# Mutations in a minibinder directed at ribosomal protein uS5

The target was bacterial small ribosomal subunit protein uS5.

Target sequence: MINQNQEKENKNQSKGQEQQGLKKLAPEPKNKEWKEKVLDLRRVTRVVAGGKRFRFRATVILGNNKGDVGVGIAKGSDVSEAISKARAKAMKNIIHIDLKDNRTIWHEATAKYSAAKVLIKPASEGHGIKAGSAVRIVLELSGLKDVTAKCLGRTPNKLTNAMATIRALQKIKTPENKV

Starting binder sequence: EEEEDFLAGDLDLDKLTLEDMMELYMKFMRSALEEVERDPDIDYSELRKAAESFRRFFEEYLQ

Modelled complex:
């Protein structure tokens, strides 16, 4: 019932008020389906005609623990605006991967993004996620449980490392044609 | 490099605590104050604007 009390909201095909006062059943909150983490939050300075102004830059990772994950970056005049815009961009850039056994990837992959280079490898059950900070967050939110990753690039940049991880995940081929 | 220290790791918006918010705020405002003191092109009002921005952010997520 709570899940997918889907007959409510968008349908309204129900007669009168048979459901409306009853449970006011709300679909599961959007943020419950999508987990969100702010990877980076910075103050930036913008030059304008009258001097310099502070702005905020946020990098957000979204994932649903079911193979969908995305990264977004945006600036705003305040913290909430920057995060909200970054979340919207991450949502537009969501990728999907088919998880092996709901816990790992089918094969290893490597990818570059700018100066970042990331290698990801499947791991056995119980291994956990062994990865650097930004890479770890992307892998966790995608729903992976057992995987190893290495940051082969020399950059500590959280965004580029996250983007390289996304690209590596996109290279994973599922054996659909073999199933 | 100094701006990257505002988050020691990541920030989970679903589990944000007052302590996380205060730590983030203090680090950010300390860095901002140092820049305003050093750069005459940045009006001191920018600190007030930044502090207000964090207040709105905290109100959105602390509740």
């Amino acid at each position: 019932m709570i899940n997918q009390n889907q007959e409510k909201e968008n349908k309204n095909q129900s007669k009168g008020q048979e459901q409306q006062g009853l449970k006011k059943l709300a679909p599961e909150p959007k943020n419950k389906e999508w987990k969100e983490k702010v990877l980076d939050l910075r103050r930036v300075t913008r030059v304008v005609a009258g001097g310099k102004r502070f702005r905020f830059r946020a990098t957000v990772i979204l994932g649903n623990n079911k193979g969908d994950v995305g990264v977004g970056i945006a600036k705003g005049s305040d913290v909430s605006e920057a995060i909200s815009k970054a979340r919207a961009k991450a949502m537009k850039n969501i990728i999907h991967i088919d998880l092996k056994d709901n816990r790992t990837i089918w094969h290893e992959a490597t990818a570059k993004y700018s100066a970042a280079k990331v290698l990801i490898k499947p791991a056995s059950e119980g291994h956990g996620i062994k990865a650097g900070s930004a890479v770890r967050i992307v892998l966790e939110l995608s729903g992976l449980k057992d995987v190893t990753a290495k940051c082969l690039g020399r950059t500590p940049n959280k965004l580029t490392n996250a983007m390289a991880t996304i690209r590596a995940l996109q290279k994973i081929k599922t054996p659909e044609n073999k199933v | 490099e100094e701006e990257e220290d505002f988050l020691a790791g990541d920030l989970d918006l679903d589990k944000l605590t007052l302590e996380d918010m205060m730590e983030l705020y203090m680090k950010f405002m300390r860095s901002a104050l140092e820049e305003v003191e050093r750069d005459p092109d940045i009006d001191y009002s920018e600190l007030r604007k930044a502090a207000e921005s964090f207040r709105r952010f905290f109100e959105e997520y602390l509740q």

All structures, and every verdict on whether a mutation strengthened, weakened or preserved binding, came from computation rather than measurement.

1. With D12W and L13N in the binder, the complex was predicted to be far less stable than with the starting design. W12 lay against target K37, as the aspartate had. N13 gained a backbone hydrogen bond to target E36 but gave up the leucine's packing on target V38. The loss of that nonpolar contact may have contributed, although the mutations were not tested separately.

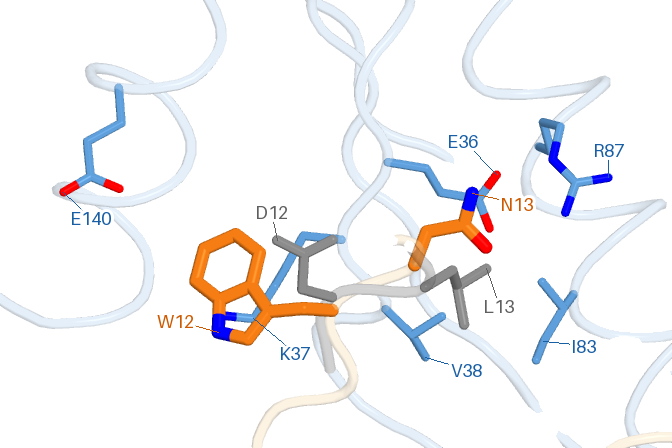
Binder mutations D12W and L13N near target E36, K37 and V38, with old side chains gray, new ones orange and target residues blue. Dashes in these pictures mark polar contacts in a single prediction; the text counts only contacts that most of the models share.

2. For D12L with A32P, predicted affinity fell far below that of the current lead, still the starting design. No reliable binding geometry emerged. Binder D12 had touched target K37, and A32, in the first helix, had rested on target R43 and F54. Proline cannot donate a backbone hydrogen bond and may have distorted that helix.

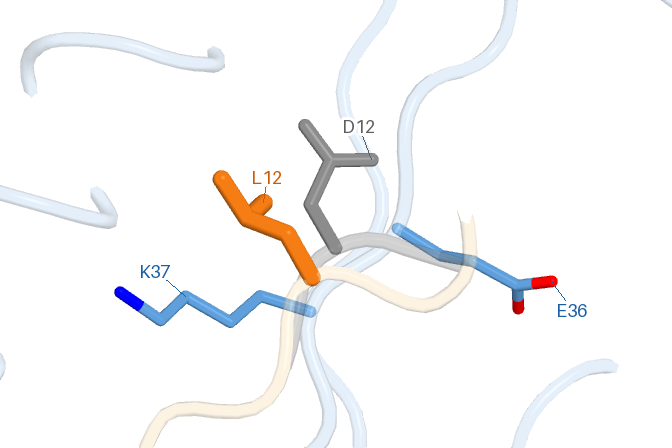
Binder mutation D12L with target E36 and K37.

3. The D10E, S31Y candidate was predicted to lose affinity. In the binder's loop, E10 kept the contact with target I137 but not the salt bridge to target K37. In the first helix, S31 had hydrogen-bonded to target R43, which the much larger tyrosine only grazed. Either loss could have been responsible.

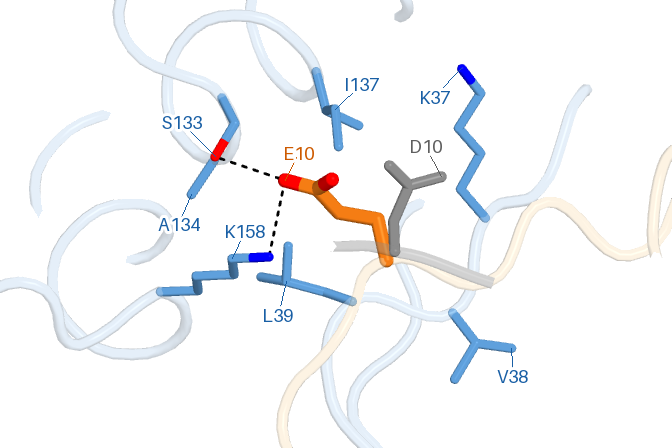
Binder mutation D10E near target K37, L39 and I137.

4. The D10F, F28E candidate performed on par with the current lead in the prediction. Binder F10 exchanged the salt bridge to target K37 for packing on target L39, while staying against I137. Binder E28 lost the aromatic ring's contact with target F56 but formed a salt bridge to target R43. These trades may have offset each other.

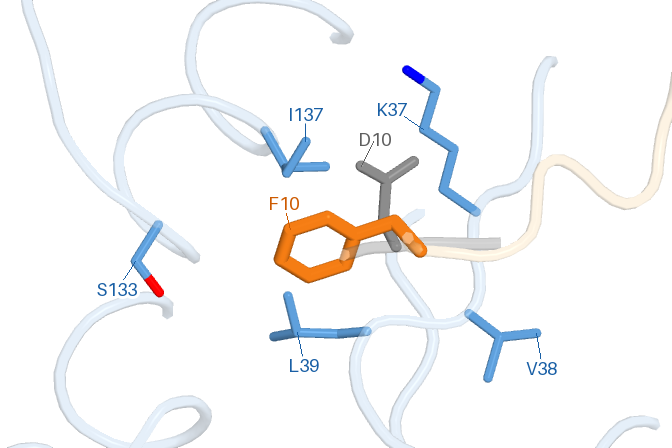
Binder mutation D10F near target K37, L39 and I137.

5. A binder carrying L13G and D41Y was expected to underperform the current lead by a wide margin. Binder Y41 preserved both the backbone hydrogen bond and the packing with target K52. G13, however, lost the leucine's contacts with target E36 and V38, and nearby binder L11 lost its backbone bond to V38. As in candidate 1, this suggested that the leucine helped to secure the loop.

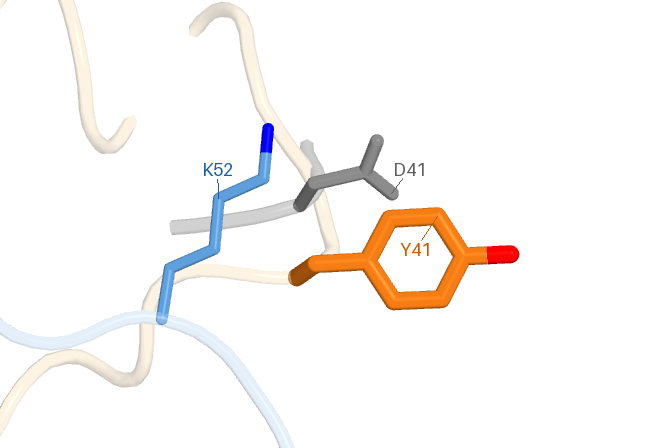
Binder mutation D41Y with target K52.

6. The L7I candidate was predicted to bind about as well as the current lead. Binder L7 had packed on target V38, D40 and L41, with a backbone hydrogen bond to K158. The isoleucine instead paired its backbone with target L41 and also packed on R42, R43 and F56. The rearrangement brought no clear advantage, and the mutation was not kept.

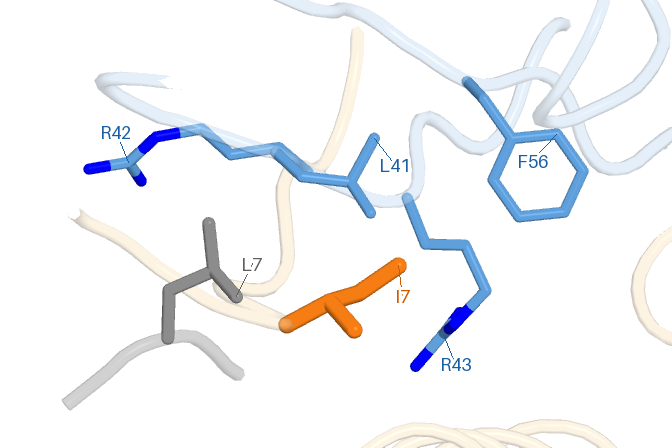
Binder mutation L7I near target L41, R42, R43 and F56, with the old binder laid onto the new pose.

7. Once the binder acquired D10A and D43S, the modelled complex became more stable. A10 touched target K37 and I137 without the former salt bridge, while binder position 43 made no lasting contact before or after. The contacts did not explain the gain, and neither mutation could be credited alone. This candidate became the current lead.

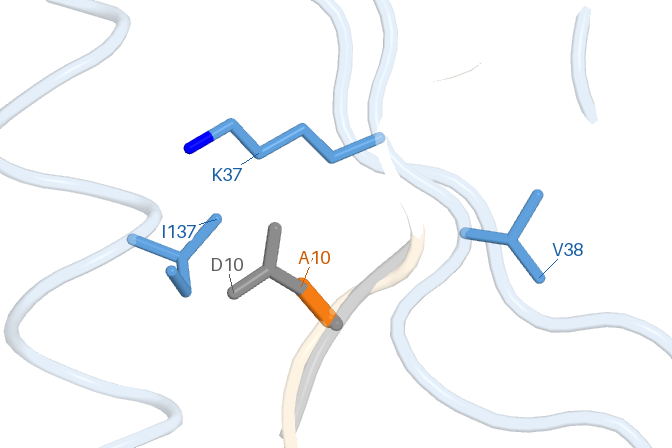
Binder mutation D10A near target K37, V38 and I137, with the old binder laid onto the new pose.

8. With E35R, predicted affinity roughly matched that of the current lead. This reversal of charge in the first helix replaced a salt bridge to target R43 with proximity to the like charges of target R43 and K52. The arginine nevertheless kept a hydrogen bond to target T45 and packed on T45 and F54. Binder E4 also formed a salt bridge to target R43, perhaps in compensation. The lead was unchanged.

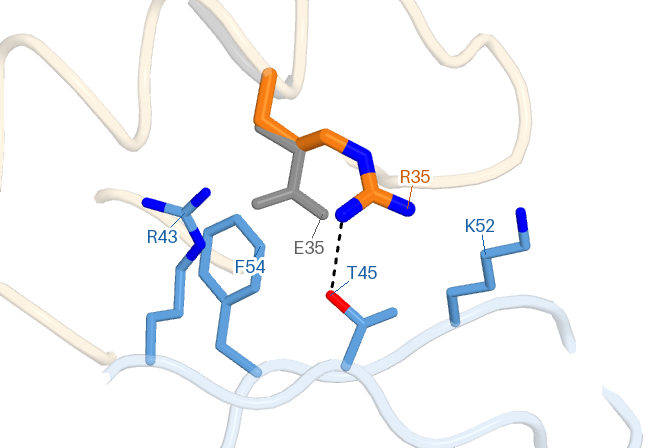
Binder mutation E35R among target R43, T45, K52 and F54.

9. The D39W candidate was expected to lose affinity. Binder D39, in the loop between the helices, had packed on target K52 and formed a salt bridge with it. The tryptophan hardly reached the lysine, suggesting that a complementary charge served this site better than aromatic bulk.

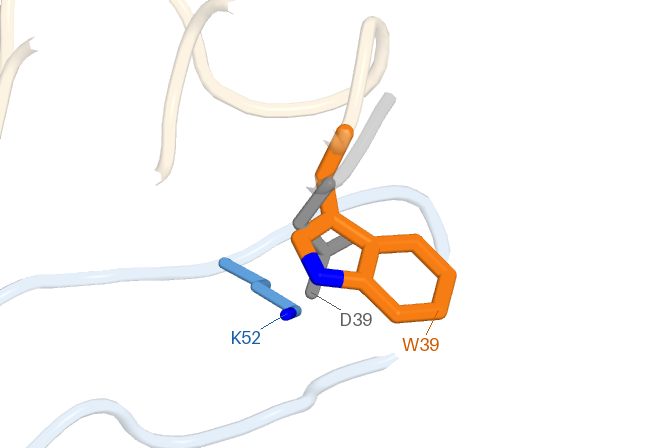
Binder mutation D39W with target K52.

10. The S31H, E46V candidate performed far worse than the current lead in the prediction. Binder H31 lost the serine's hydrogen bond to target R43. In the second helix, V46 still touched target F54 but could reproduce neither the glutamate's salt bridge to target R53 nor its hydrogen bond to the F54 backbone. The loss of these polar interactions together probably accounted for the decline.

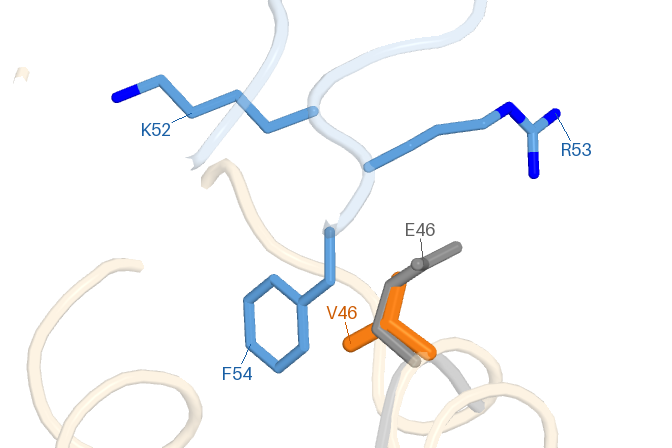
Binder mutation E46V near target K52, R53 and F54.

11. With E3Y and L11F included, the binder was predicted to track the current lead closely. Binder E3 had only brushed target R42, whereas Y3 packed on target T45 and paired with its backbone. Binder F11 kept the backbone bond to target V38 and added packing there. The pose shifted, however, and binder A10 left target K37 and I137, so the gains may have been cancelled. Neither mutation was kept.

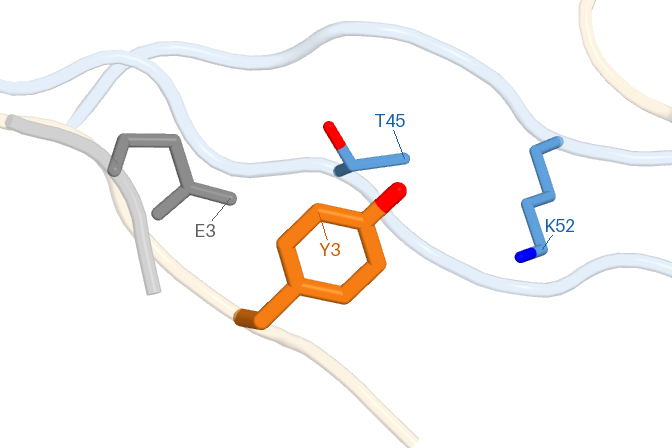
Binder mutation E3Y near target T45 and K52, with the old binder laid onto the new pose.

12. The S53Y, R55K candidate was predicted to bind far less avidly than the current lead. Binder S53, in the second helix, had packed on target F56 and D78 and hydrogen-bonded to the backbone of target V79. The tyrosine retained only the D78 contact. Since binder position 55 had no persistent contact with either residue in place, a poor fit of the large ring was the likelier cause.

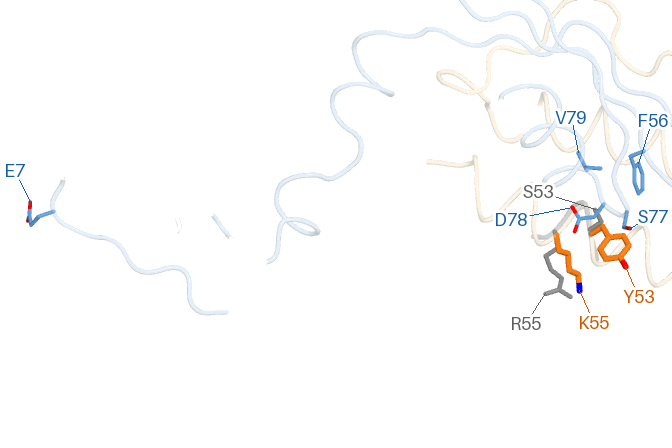
Binder mutations S53Y and R55K, with target F56, D78 and V79.

13. With E4V, the complex was computed to be more stable. The glutamate, in the binder's N-terminal strand, had scarcely touched target R42. The valine packed on target R43 and paired with its backbone, while binder E2 gained a backbone bond to target T45. Valine favors an extended conformation and may have helped the strands to pair. The mutation joined D10A and D43S in the current lead.

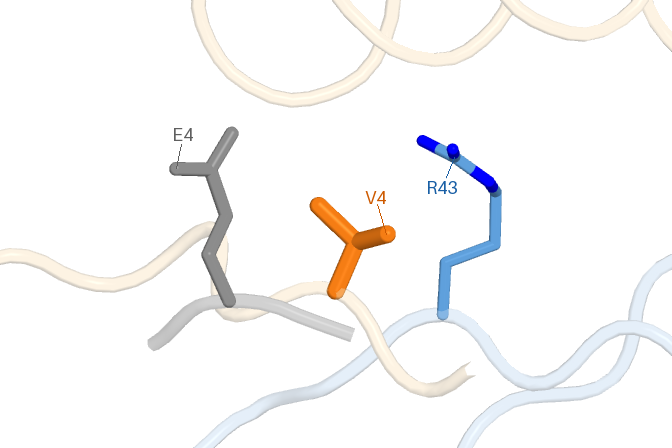
Binder mutation E4V with target R43.

14. For V36Y, predicted affinity decreased relative to the current lead. Binder V36, in the first helix, had packed on target F54, but the tyrosine found no steady partner. Some contacts of the binder's N-terminal strand also disappeared. A compact nonpolar side chain appeared to fit this site better.

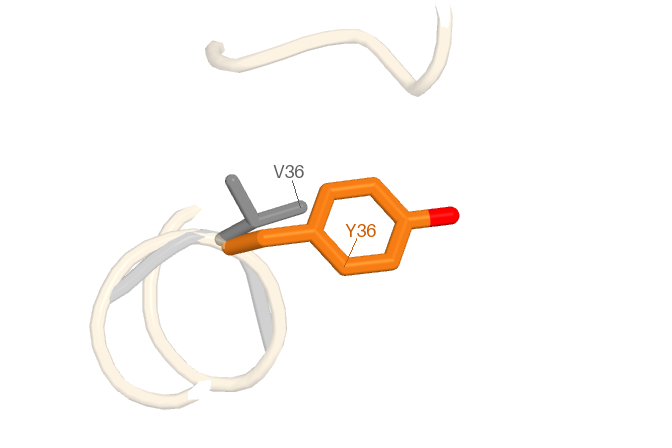
Binder mutation V36Y, with the old binder laid onto the new pose and no target residue close enough to be drawn.

15. The D5P, L7A candidate was predicted to gain affinity. Binder P5 kept the packing on target R42 and removed a negative charge close to target D40, at the price of a salt bridge to target K158. Binder A7 retained only the leucine's contact with target L41. Relief of repulsion or a stiffer backbone may have helped, but neither mutation was isolated. Both entered the current lead.

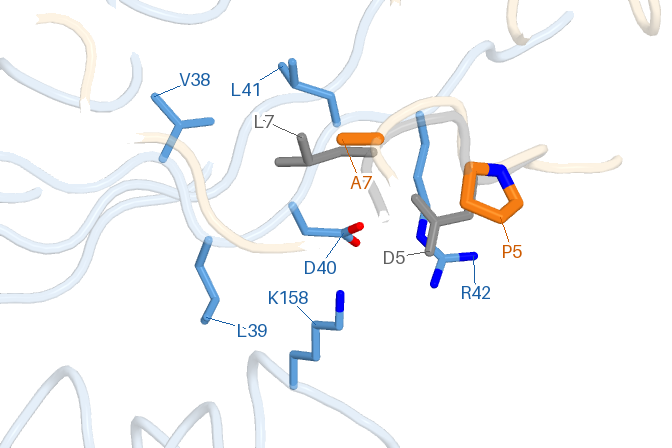
Binder mutations D5P and L7A near target D40, L41, R42 and K158.

16. The V4I, F6W candidate performed far worse than the current lead in the prediction. Binder I4 lost the backbone bond to target R43 and made only glancing contacts. Binder F6 had paired with the backbone of target L41 and packed on L41, R42, R43 and F56, but tryptophan kept only the packing on L41. The added bulk at one or both positions may have disrupted strand pairing.

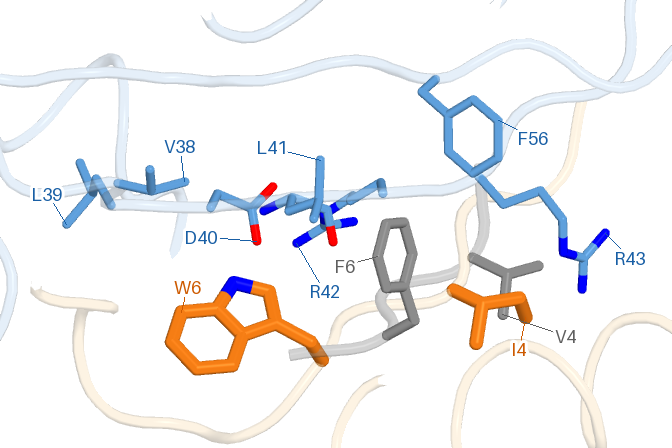
Binder mutations V4I and F6W near target L41, R42, R43 and F56.

17. A binder carrying A32L and F57E was expected to fall far short of the current lead. It could not be placed on the target with confidence. Binder A32 had sat against target R43 and F54, where leucine may have been too large. Binder F57 had covered target V79 and I83, a nonpolar patch ill suited to a carboxylate. Their separate effects remained unknown.

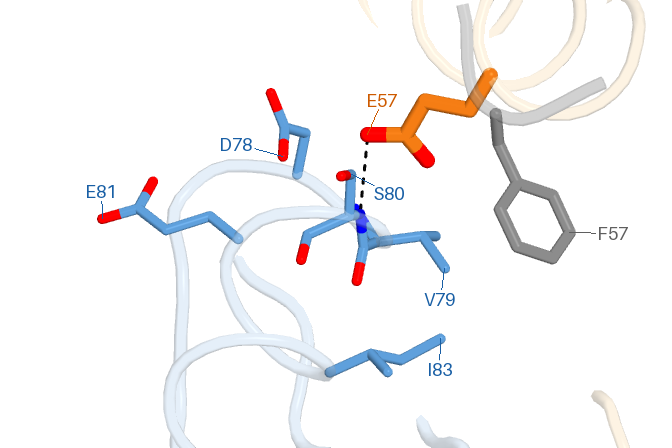
Binder mutation F57E near target V79, S80 and I83.

18. The F6Y, R56F candidate was predicted to bind much less avidly than the current lead. Binder Y6 lay against target L39, abandoning the phenylalanine's site on target L41, R42, R43 and F56. Replacing binder R56 removed a salt bridge to target D78 and left only a faint contact with target S80. Both losses plausibly contributed.

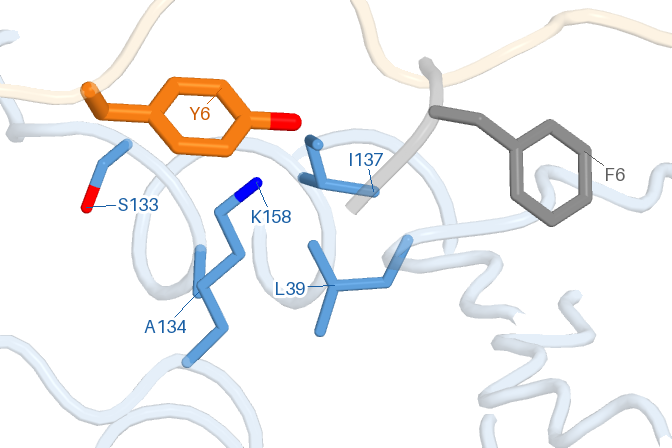
Binder mutation F6Y near target L39, I137 and K158, with the old binder laid onto the new pose.

Candidate 15 was the best design overall, carrying E4V, D5P, L7A, D10A and D43S. Its interface was modelled with confidence, and it was predicted to bind far better than the starting design.

Final binder sequence: EEEVPFAAGALDLDKLTLEDMMELYMKFMRSALEEVERDPDISYSELRKAAESFRRFFEEYLQ

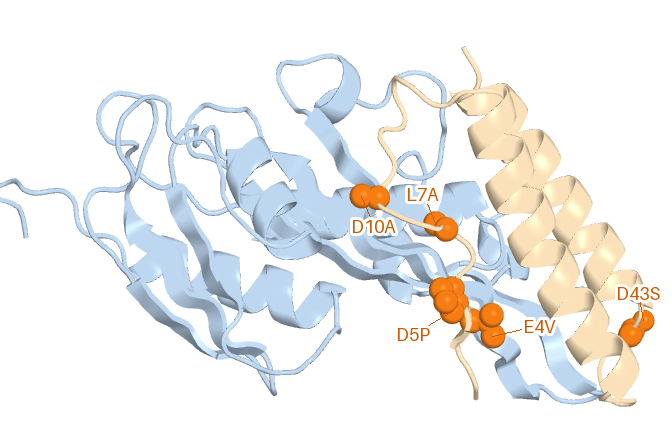
The final complex, with the target pale blue, the binder pale orange and side chains that differ from the start as orange spheres.

The predictions favored a binder that paired its backbone with the target strand, through binder V4 at target R43, F6 at L41 and L11 at V38. They also favored nonpolar packing by binder F6 on target L41 and F56, L13 on V38, A32 and V36 on F54, and F57 on V79 and I83. Around these sites, the preferred designs kept charged partners: binder D39 for target K52, E46 for R53 and R56 for D78. Small hydroxyl side chains suited binder position 31, beside target R43, and position 53, beside target D78 and V79. Apart from V4, V36 and D39, these side-chain preferences rested on modelled contacts and paired mutations.

Not every salt bridge appeared necessary, since those of binder D5, D10 and E35 were lost in candidates predicted to bind as well or better. The predictions argued against larger side chains at binder positions 6, 31, 32, 36 and 53, against removing the leucine at 13, and against uncharged replacements for D39, E46 and R56.